Side-chain replacements in a minibinder against a PadR family regulator

The starting design is a 94-residue minibinder that sets its first and fourth helices against a PadR family transcriptional regulator from Roseivirga. All structures and outcomes here are computational predictions, obtained in silico from a model rather than measured.

Target sequence: MKGIHLGEFEELVLLAVATLEDNAYAVSIQSELHERVDRKANISAIHTALYRMEDKGFLESTRGGAEAKRGGKNKRLFRVTTYGYNMLKESKATRESFWNVLPQISTN

Starting binder sequence: ENIEEELAELLEELFDEVDIELEDLLEEFGGEEFEDEEELFRELMRRVRRFVRRFLIERYGFSEEEVDIFLENNPDIFTMLEVLVEIAIRRHRQ

The two are predicted to dock like this:
């Protein structure tokens, strides 16, 4: 379809996935958001963001399902695609372009 | 264990089972009956919603009332089901 914009929450989730590398799943992402930026997000919202971004091509996942032999827990692991990483770079560059030209303003 | 980990485990199990159910449903349909993708989406959503209720009752012992309360308290589940259905349709057509 058309160009893709990251919502604020989607961007945070995508960054968390990139940070966690090969250990990104719903609970680890939730912990990363909480620990790094004090963002408390419920698990269902994280899953929704993950699957939407996978549908958009920003993420891909593998099933840790029944073939995951460690303790029997099923985990869907996510990783950021090259396309997703480029979207993060564009988002960062956009914000930096404004930060680079902010006037000197006193804040109280 | 904390409540967040228990909910995550429930949701991940549910969504894995929904993925399997969607694969089975799409094979059952054969793609012949639905020329309109919107109609296919609605039928899959109907089947998946019924599947979710059955899963909660049979696997986790919910009463019908507890299912209603749980789903009211977790509205993102329905949004997620829509995402899973859309992904399944796209993958089936590839």
């Amino acid at each position: 379809m058309k160009g893709i914009h990251l919502g604020e929450f989607e961007e945070l989730v995508l960054l968390a996935v990139a940070t966690l590398e090969d250990n990104a799943y719903a609970v680890s992402i939730q912990s990363e958001l909480h620990e790094r930026v004090d963002r408390k997000a419920n698990i269902s919202a994280i899953h929704t963001a993950l699957y939407r971004m996978e549908d958009k091509g920003f993420l891909e996942s593998t099933r840790g399902g029944a073939e995951a032999k460690r303790g029997g827990k099923n985990k869907r692991l996510f990783r950021v695609t090259t396309y997703g990483y480029n979207m993060l770079k564009e988002s960062k560059a956009t914000r930096e372009s404004f930060w680079n030209v902010l006037p000197q303003i006193s804040t109280n | 264990e904390n409540i967040e980990e228990e909910l995550a485990e429930l949701l991940e199990e549910l969504f894995d089972e929904v993925d399997i159910e969607l694969e089975d449903l799409l094979e059952e349909f054969g793609g012949e009956e639905f020329e309109d993708e919107e109609e296919l989406f609605r039928e899959l959503m109907r089947r998946v919603r019924r599947f979710v209720r059955r899963f909660l009752i049979e696997r986790y012992g919910f009463s019908e009332e507890e299912v209603d309360i749980f789903l009211e308290n977790n509205p993102d589940i329905f949004t997620m089901l829509e995402v899973l259905v859309e992904i399944a349709i796209r993958r089936h057509r590839q």

On binder helix 1, Glu4 hydrogen-bonds to target Gln30, Leu11 rests on target Ser44, and Glu12 and Phe15 meet target His47. Binder helix 4 runs Asp76, Thr79, Met80, Val83, Leu84 and Ile87 along the target helix spanning Ser44 to Asp55, and binder Arg90 forms a salt bridge with that aspartate.

Each variant is built from and compared with the reference, the best design so far.

1. I87V with R91K scores about level with the starting design. The shorter valine keeps contact with target Asp55 but no longer reaches target Tyr51, while neither arginine nor lysine at binder position 91 has a steady partner. The pair is tolerated but not carried forward.

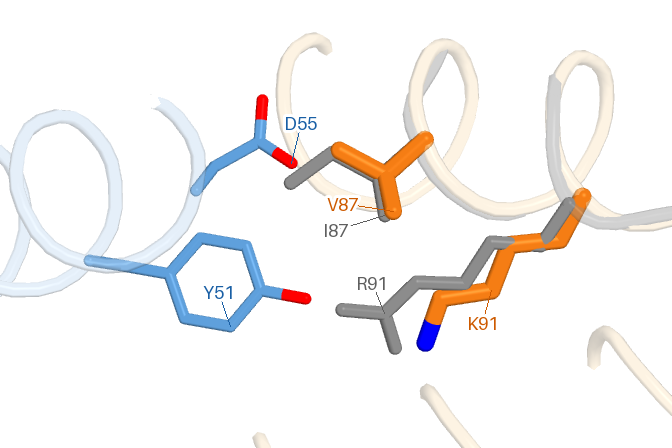
I87V and R91K near target Tyr51 and Asp55, with the old binder laid onto the new pose, old side chains gray, new ones orange and target residues blue. Throughout, dashed lines are the polar contacts of just the one model drawn; the text counts only contacts that most of the models share.

2. F15P makes no appreciable difference to the calculation. Binder Phe15 lies against target His47, whereas proline meets target Tyr51 and Arg76, and binder Asp76 loses target Ala45. Proline usually strains a helix, so the new contacts may be offsetting a cost. The reference is unchanged.

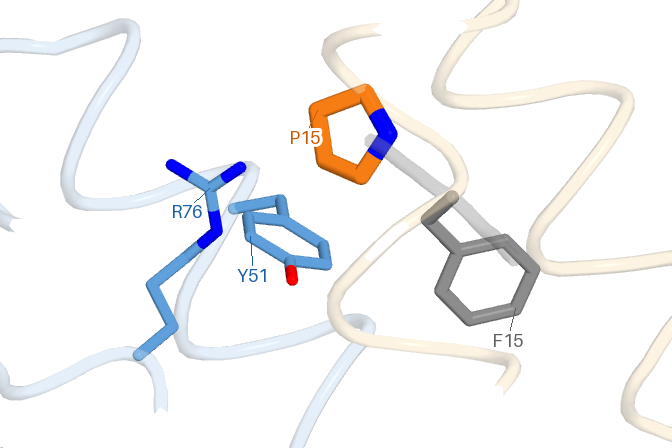
F15P beside target Tyr51 and Arg76, with the old binder laid onto the new pose.

3. With D16Y, the modelled interface improves. Binder Asp16 only grazes target Arg63 and Arg76, but tyrosine packs against both and against target Asn74 and Lys75. Its broad ring plausibly suits these long, basic side chains. Binder Asp19 and Glu23 also gain salt bridges to target Arg63, and binder Ile20 settles against it, although some packing at target Ser44, Ala45 and His47 is lost. D16Y enters the reference.

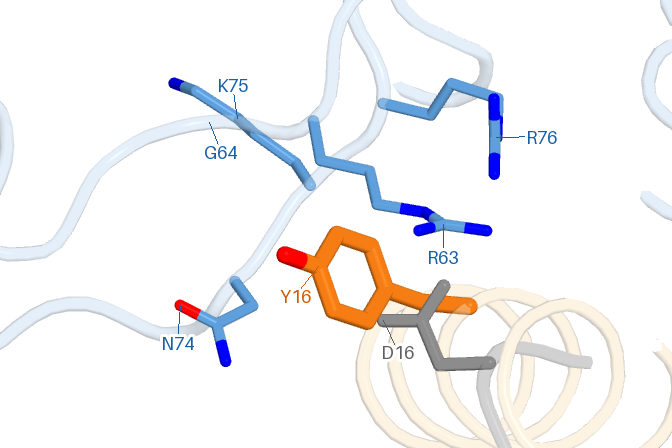
D16Y among target Arg63, Asn74, Lys75 and Arg76.

4. F15W with Y16L scores far below the new reference. Beforehand, binder Phe15 covers target His47, and binder Tyr16 lies across target Arg63 and Asn74 through Arg76. The variant cannot be placed reliably, so its contacts are unknown. Added bulk at position 15 or the missing ring at 16 could be responsible, and neither replacement is kept.

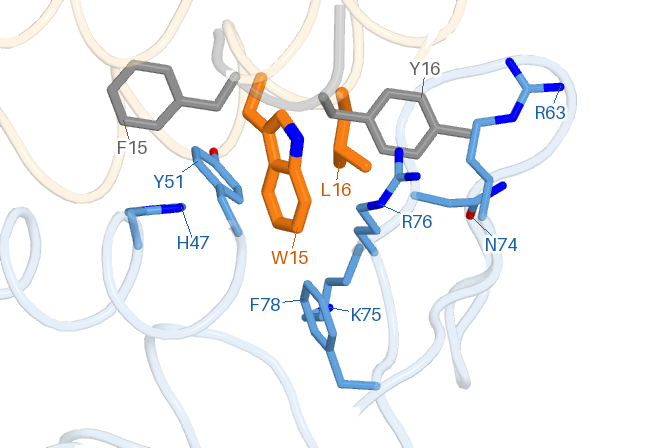
F15W and Y16L with target residues including His47, Tyr51, Arg63 and Arg76.

5. E12Y with D76S is strongly disfavored by the calculation. In the reference, binder Glu12 touches target Lys75 and hydrogen-bonds to the backbone of target Arg76, while binder Asp76 rests on target Ser44. The variant removes a carboxylate from each contacting helix and yields no dependable pose, leaving the two effects inseparable.

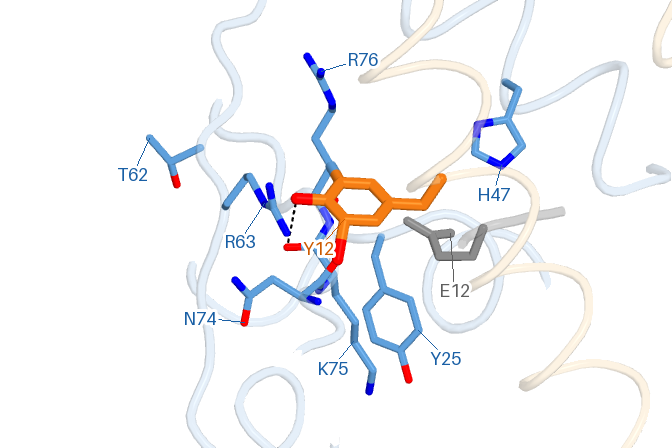
E12Y with target residues including Tyr25, His47, Lys75 and Arg76.

6. E12T alone scores below the reference. In place of glutamate's packing and backbone hydrogen bond, threonine makes only glancing contact with target Tyr25, Ala26, Val27, His47 and Lys75. It is probably too short to bring a polar group to the target backbone.

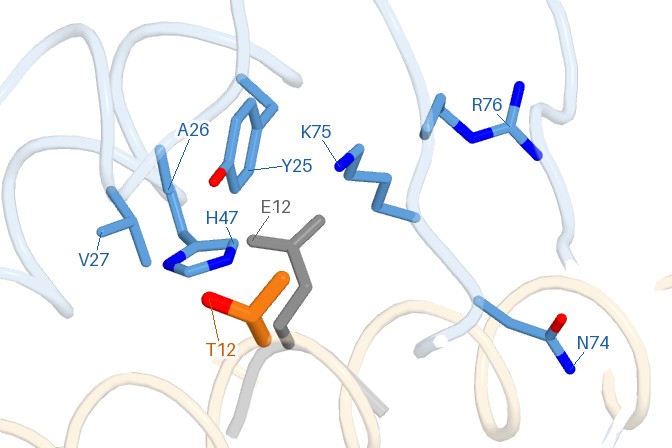
E12T near target Tyr25, Val27, His47, Lys75 and Arg76.

7. M80F is strongly favored by the calculation. On binder helix 4, phenylalanine touches the same target residues as methionine: His47, Thr48 and Tyr51. The contact changes lie elsewhere. Binder Leu11 gains target Ile43, binder Asp76 stops packing against target Ser44, and binder Glu12 moves its hydrogen bond from the backbone of target Arg76 to that of Val27, which it also packs against. The gain may therefore reflect how the whole binder sits. M80F joins D16Y in the reference.

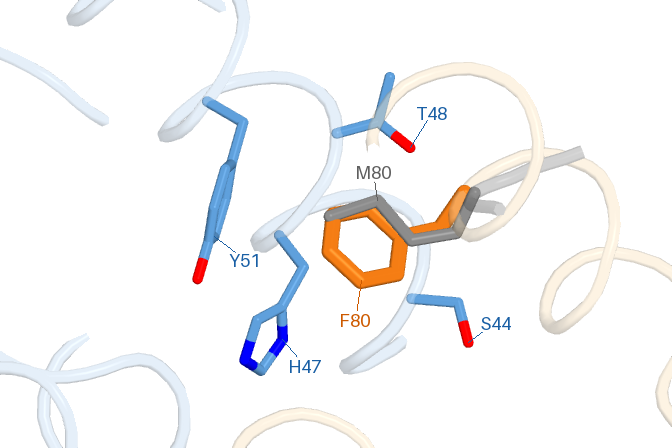
M80F beside target Ser44, His47, Thr48 and Tyr51.

8. With E12M, the modelled interface deteriorates. Methionine preserves the packing against target Val27 and Lys75 and adds target Tyr25, but the hydrogen bond to the Val27 backbone disappears. Similar reach and extra packing apparently do not substitute for glutamate's hydrogen-bond acceptor.

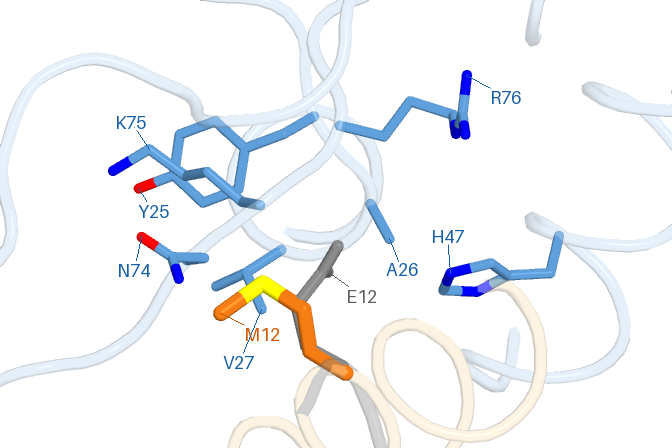
E12M with target residues including Tyr25, Val27 and Lys75.

9. E12D with Y16R scores far below the reference. No trustworthy pose emerges to show what replaces the old contacts. Aspartate may be too short to reach the backbone of target Val27, and arginine would put positive charge where binder Tyr16 meets target Arg63 and Lys75. Either could contribute.

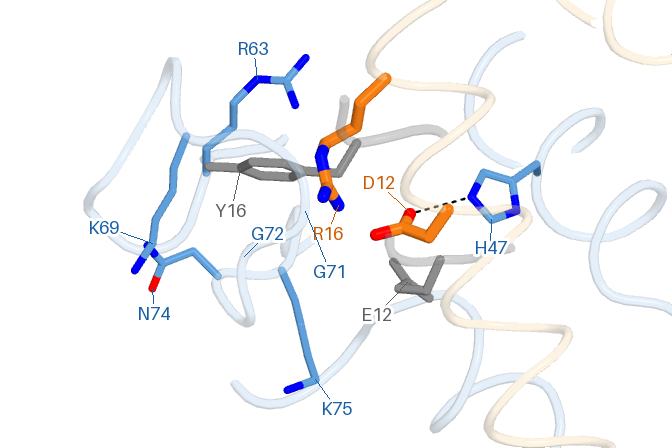
E12D and Y16R with target residues including His47, Arg63, Asn74 and Lys75.

10. Combining E12K and F80L is heavily disfavored. Again the binder's placement is uncertain. Lysine reverses the charge beside target Lys75 and cannot accept a hydrogen bond from target Val27, while leucine removes the ring lying against target His47, Thr48 and Tyr51. This variant cannot tell us how much each matters.

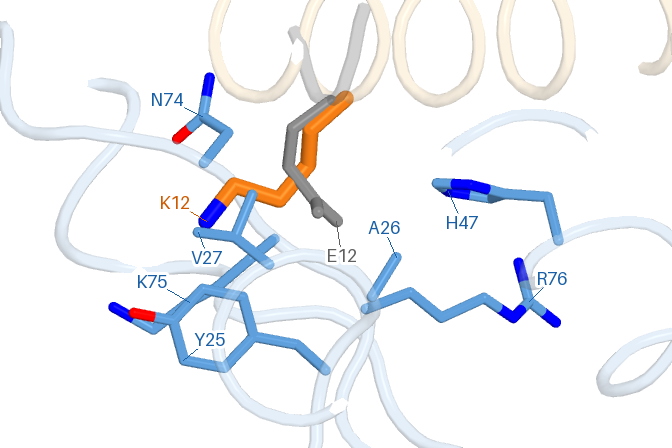
E12K near target Val27, Lys75 and Arg76, with the variant laid onto the earlier design's pose.

11. E9A is neither favored nor disfavored. Binder Glu9 only brushes target Val27 and Lys73, and alanine has no persistent contact. Position 9 appears peripheral, despite lying just a helical turn from binder Glu12. The reference keeps Glu9.

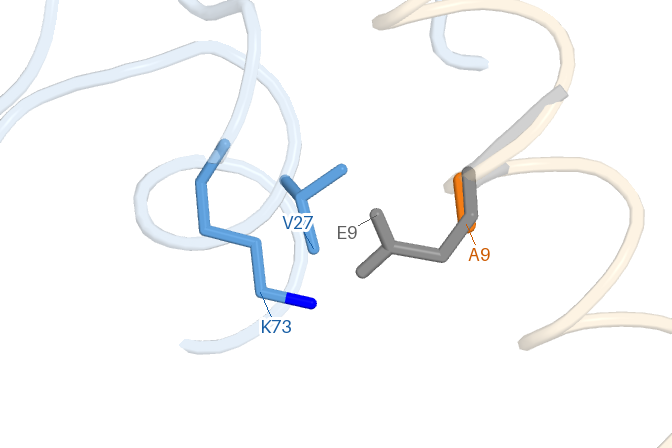
E9A near target Val27 and Lys73.

12. D76Y is disfavored by the calculation. In the current reference, binder Asp76 hydrogen-bonds to Asn42 in a target loop, whereas tyrosine merely skims target Asn42 and Ser44. The larger side chain seems to give up a polar interaction without earning packing in return.

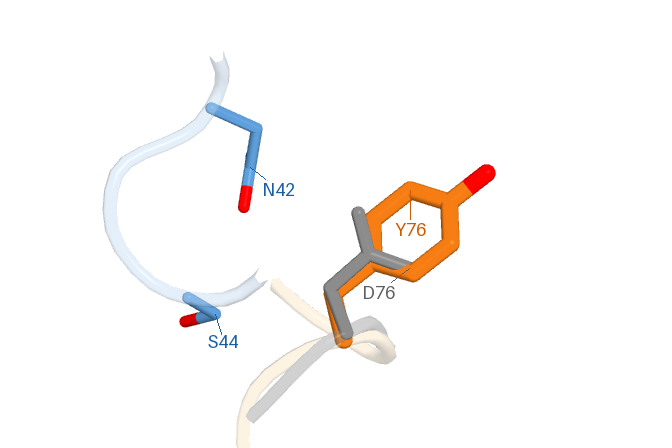
D76Y beside target Asn42 and Ser44.

13. E9S scores on a par with the reference and is not adopted. Serine retains a faint contact with target Lys73 and loses the one with target Val27. As with alanine, the result suggests that little depends on the length or charge of binder Glu9.

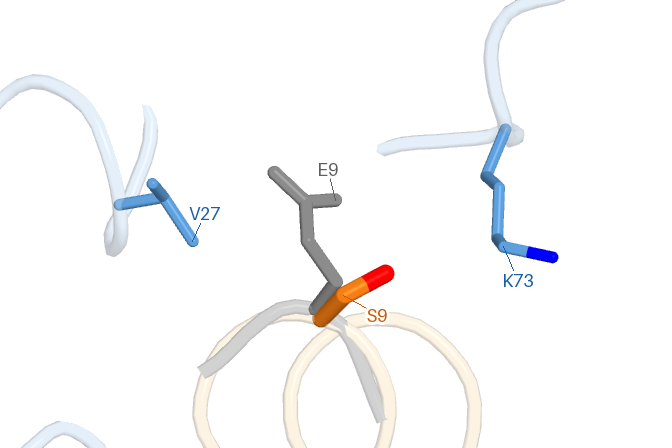
E9S near target Val27 and Lys73.

14. With F15L, the modelled interface deteriorates sharply. Binder Phe15 spans target Ser44 and His47, but leucine reaches only the histidine. Binder Leu11 also loses target Ile43, and binder Glu12 loses both its packing and its hydrogen bond at target Val27. The ring may support these neighboring contacts, which had not yet formed when proline was tolerated here.

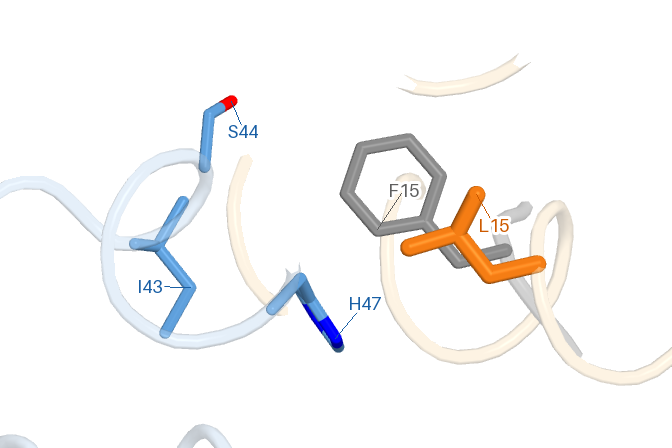
F15L beside target Ile43, Ser44 and His47.

15. E9I with D19W scores far below the reference. Binder Ile9 stays marginal, grazing target Val27. Tryptophan exchanges the salt bridges from binder Asp19 to target Arg63 and Arg76 for packing, while binder Glu12 gains target Ala26 and binder Tyr16 gains target Arg76. Since position 9 tolerates alanine and serine, lost charge pairing is the likelier cause, though D19W is not tested alone.

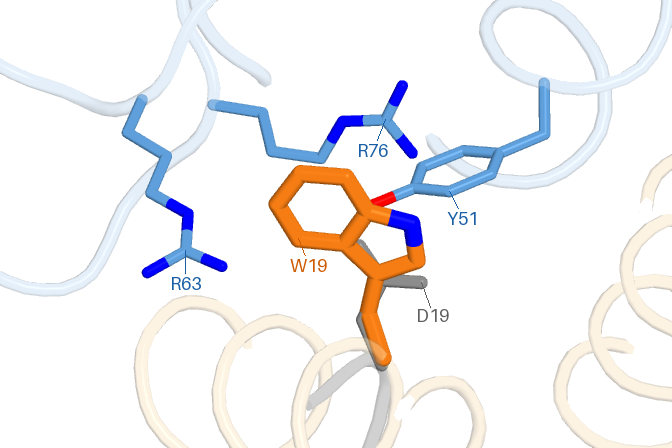
D19W with target Tyr51, Arg63 and Arg76.

16. E13D with L22V scores above the reference. Both positions lie on binder helix 1, and neither holds a steady target contact before or after replacement. The contacts do not explain the gain, and neither replacement can be credited separately. Both enter the reference alongside D16Y and M80F.

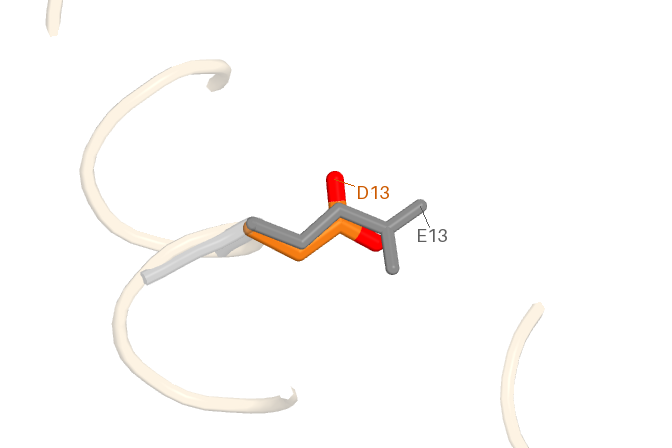
E13D, with no target residue close enough to be drawn.

17. The calculation strongly disfavors F15R. Arginine leaves target Ser44 and His47 to lie against target Tyr51 and form a salt bridge with target Glu54, but it also approaches the positive charge of target Arg76. The pose shifts: binder Glu4 and Leu11 gain packing, while binder Ala8 loses target Ile43 and binder Glu12 loses its hold on target Val27. Repulsion may add to a disruption like that seen with leucine.

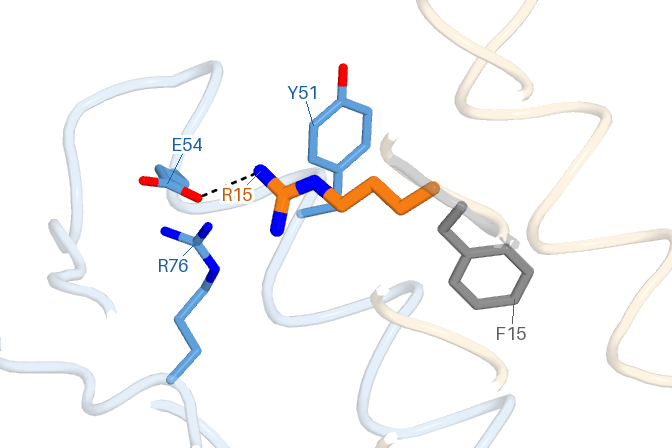
F15R near target Tyr51, Glu54 and Arg76, with the old binder laid onto the new pose.

18. F80A scores about the same as the reference, which retains Phe80. Alanine keeps target Thr48 but loses target His47 and Tyr51. Binder Glu12 trades target Lys75 for Tyr25, binder Tyr16 gains target Arg76, and binder Arg91 loses its salt bridge to target Glu54. The ring thus seems dispensable here despite its earlier advantage over methionine, perhaps because the hydrogen bond to target Val27 survives.

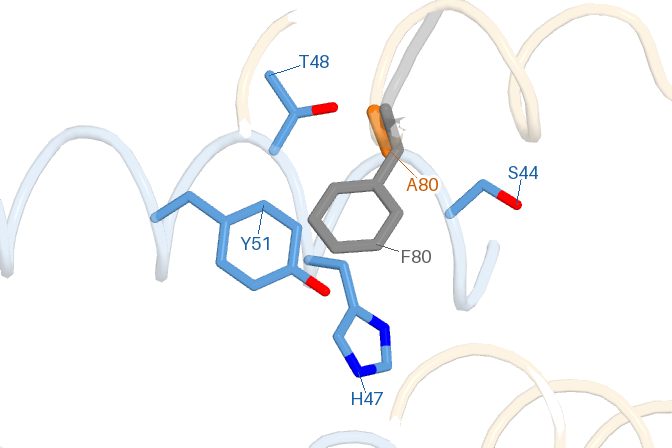
F80A beside target Ser44, His47, Thr48 and Tyr51.

19. With E12R, the modelled interface deteriorates greatly. Arginine still touches target Lys75 but hydrogen-bonds to the backbone of target Asn74 instead of Val27, and binder Ile20 loses target Arg63. A positively charged donor appears to be a poor substitute for an acidic acceptor beside this basic stretch.

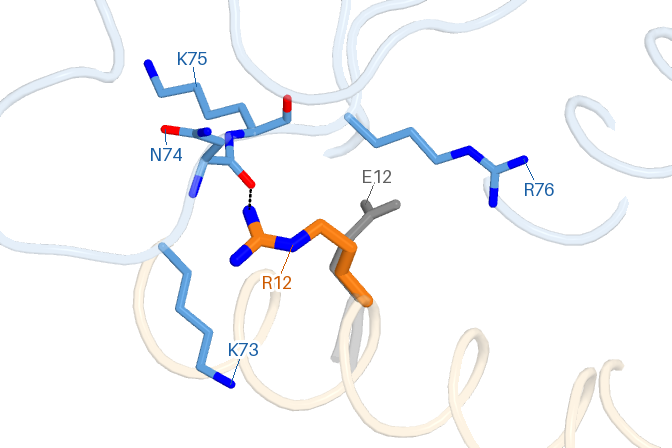
E12R near target Lys73, Asn74, Lys75 and Arg76, with the old binder laid onto the new pose.

The best design overall carries E13D, D16Y, L22V and M80F. It scores far above the starting design, and its interface is predicted with confidence.

Final binder sequence: ENIEEELAELLEDLFYEVDIEVEDLLEEFGGEEFEDEEELFRELMRRVRRFVRRFLIERYGFSEEEVDIFLENNPDIFTFLEVLVEIAIRRHRQ

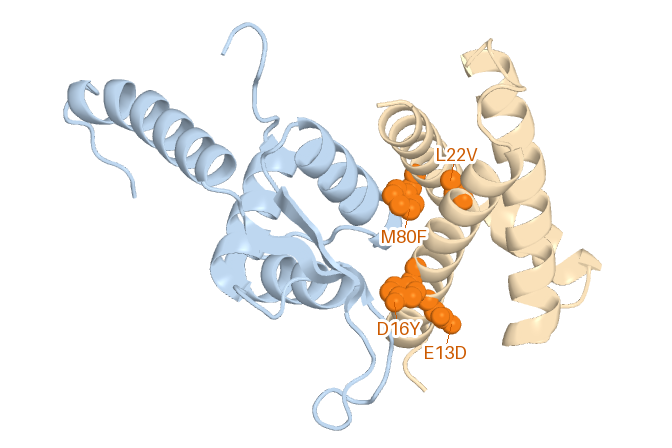
The whole final complex, with the target pale blue, the binder pale orange and the side chains that differ from the start as orange spheres.

On binder helix 1, the predictions favor glutamate at position 12 to reach the backbone of target Val27, and phenylalanine at 15 to cover target Ser44 and His47. They favor tyrosine at 16 against target Arg63, Asn74 and Lys75, with acidic residues nearby: binder Asp19 pairs with target Arg63 and Arg76, and binder Glu23 with target Arg63. Binder Asp13 and Val22 are favored together for reasons that remain unclear, and position 9 accepts small side chains.

On binder helix 4, the predictions prefer aspartate to tyrosine at 76, beside target Asn42, and phenylalanine to methionine at 80, although alanine does about as well in the final background. Binder Val83, Leu84 and Ile87 supply nonpolar packing around target Tyr51, Arg52 and Asp55, while binder Arg90 and Arg91 pair with target Asp55 and Glu54. None of these five binder positions is tested alone.

The replacements to avoid are chiefly those that disturb the modelled contacts of helix 1: threonine, methionine or arginine at 12, and leucine or arginine at 15. Paired replacements also suggest caution about removing the ring at 16 or the negative charge at 19.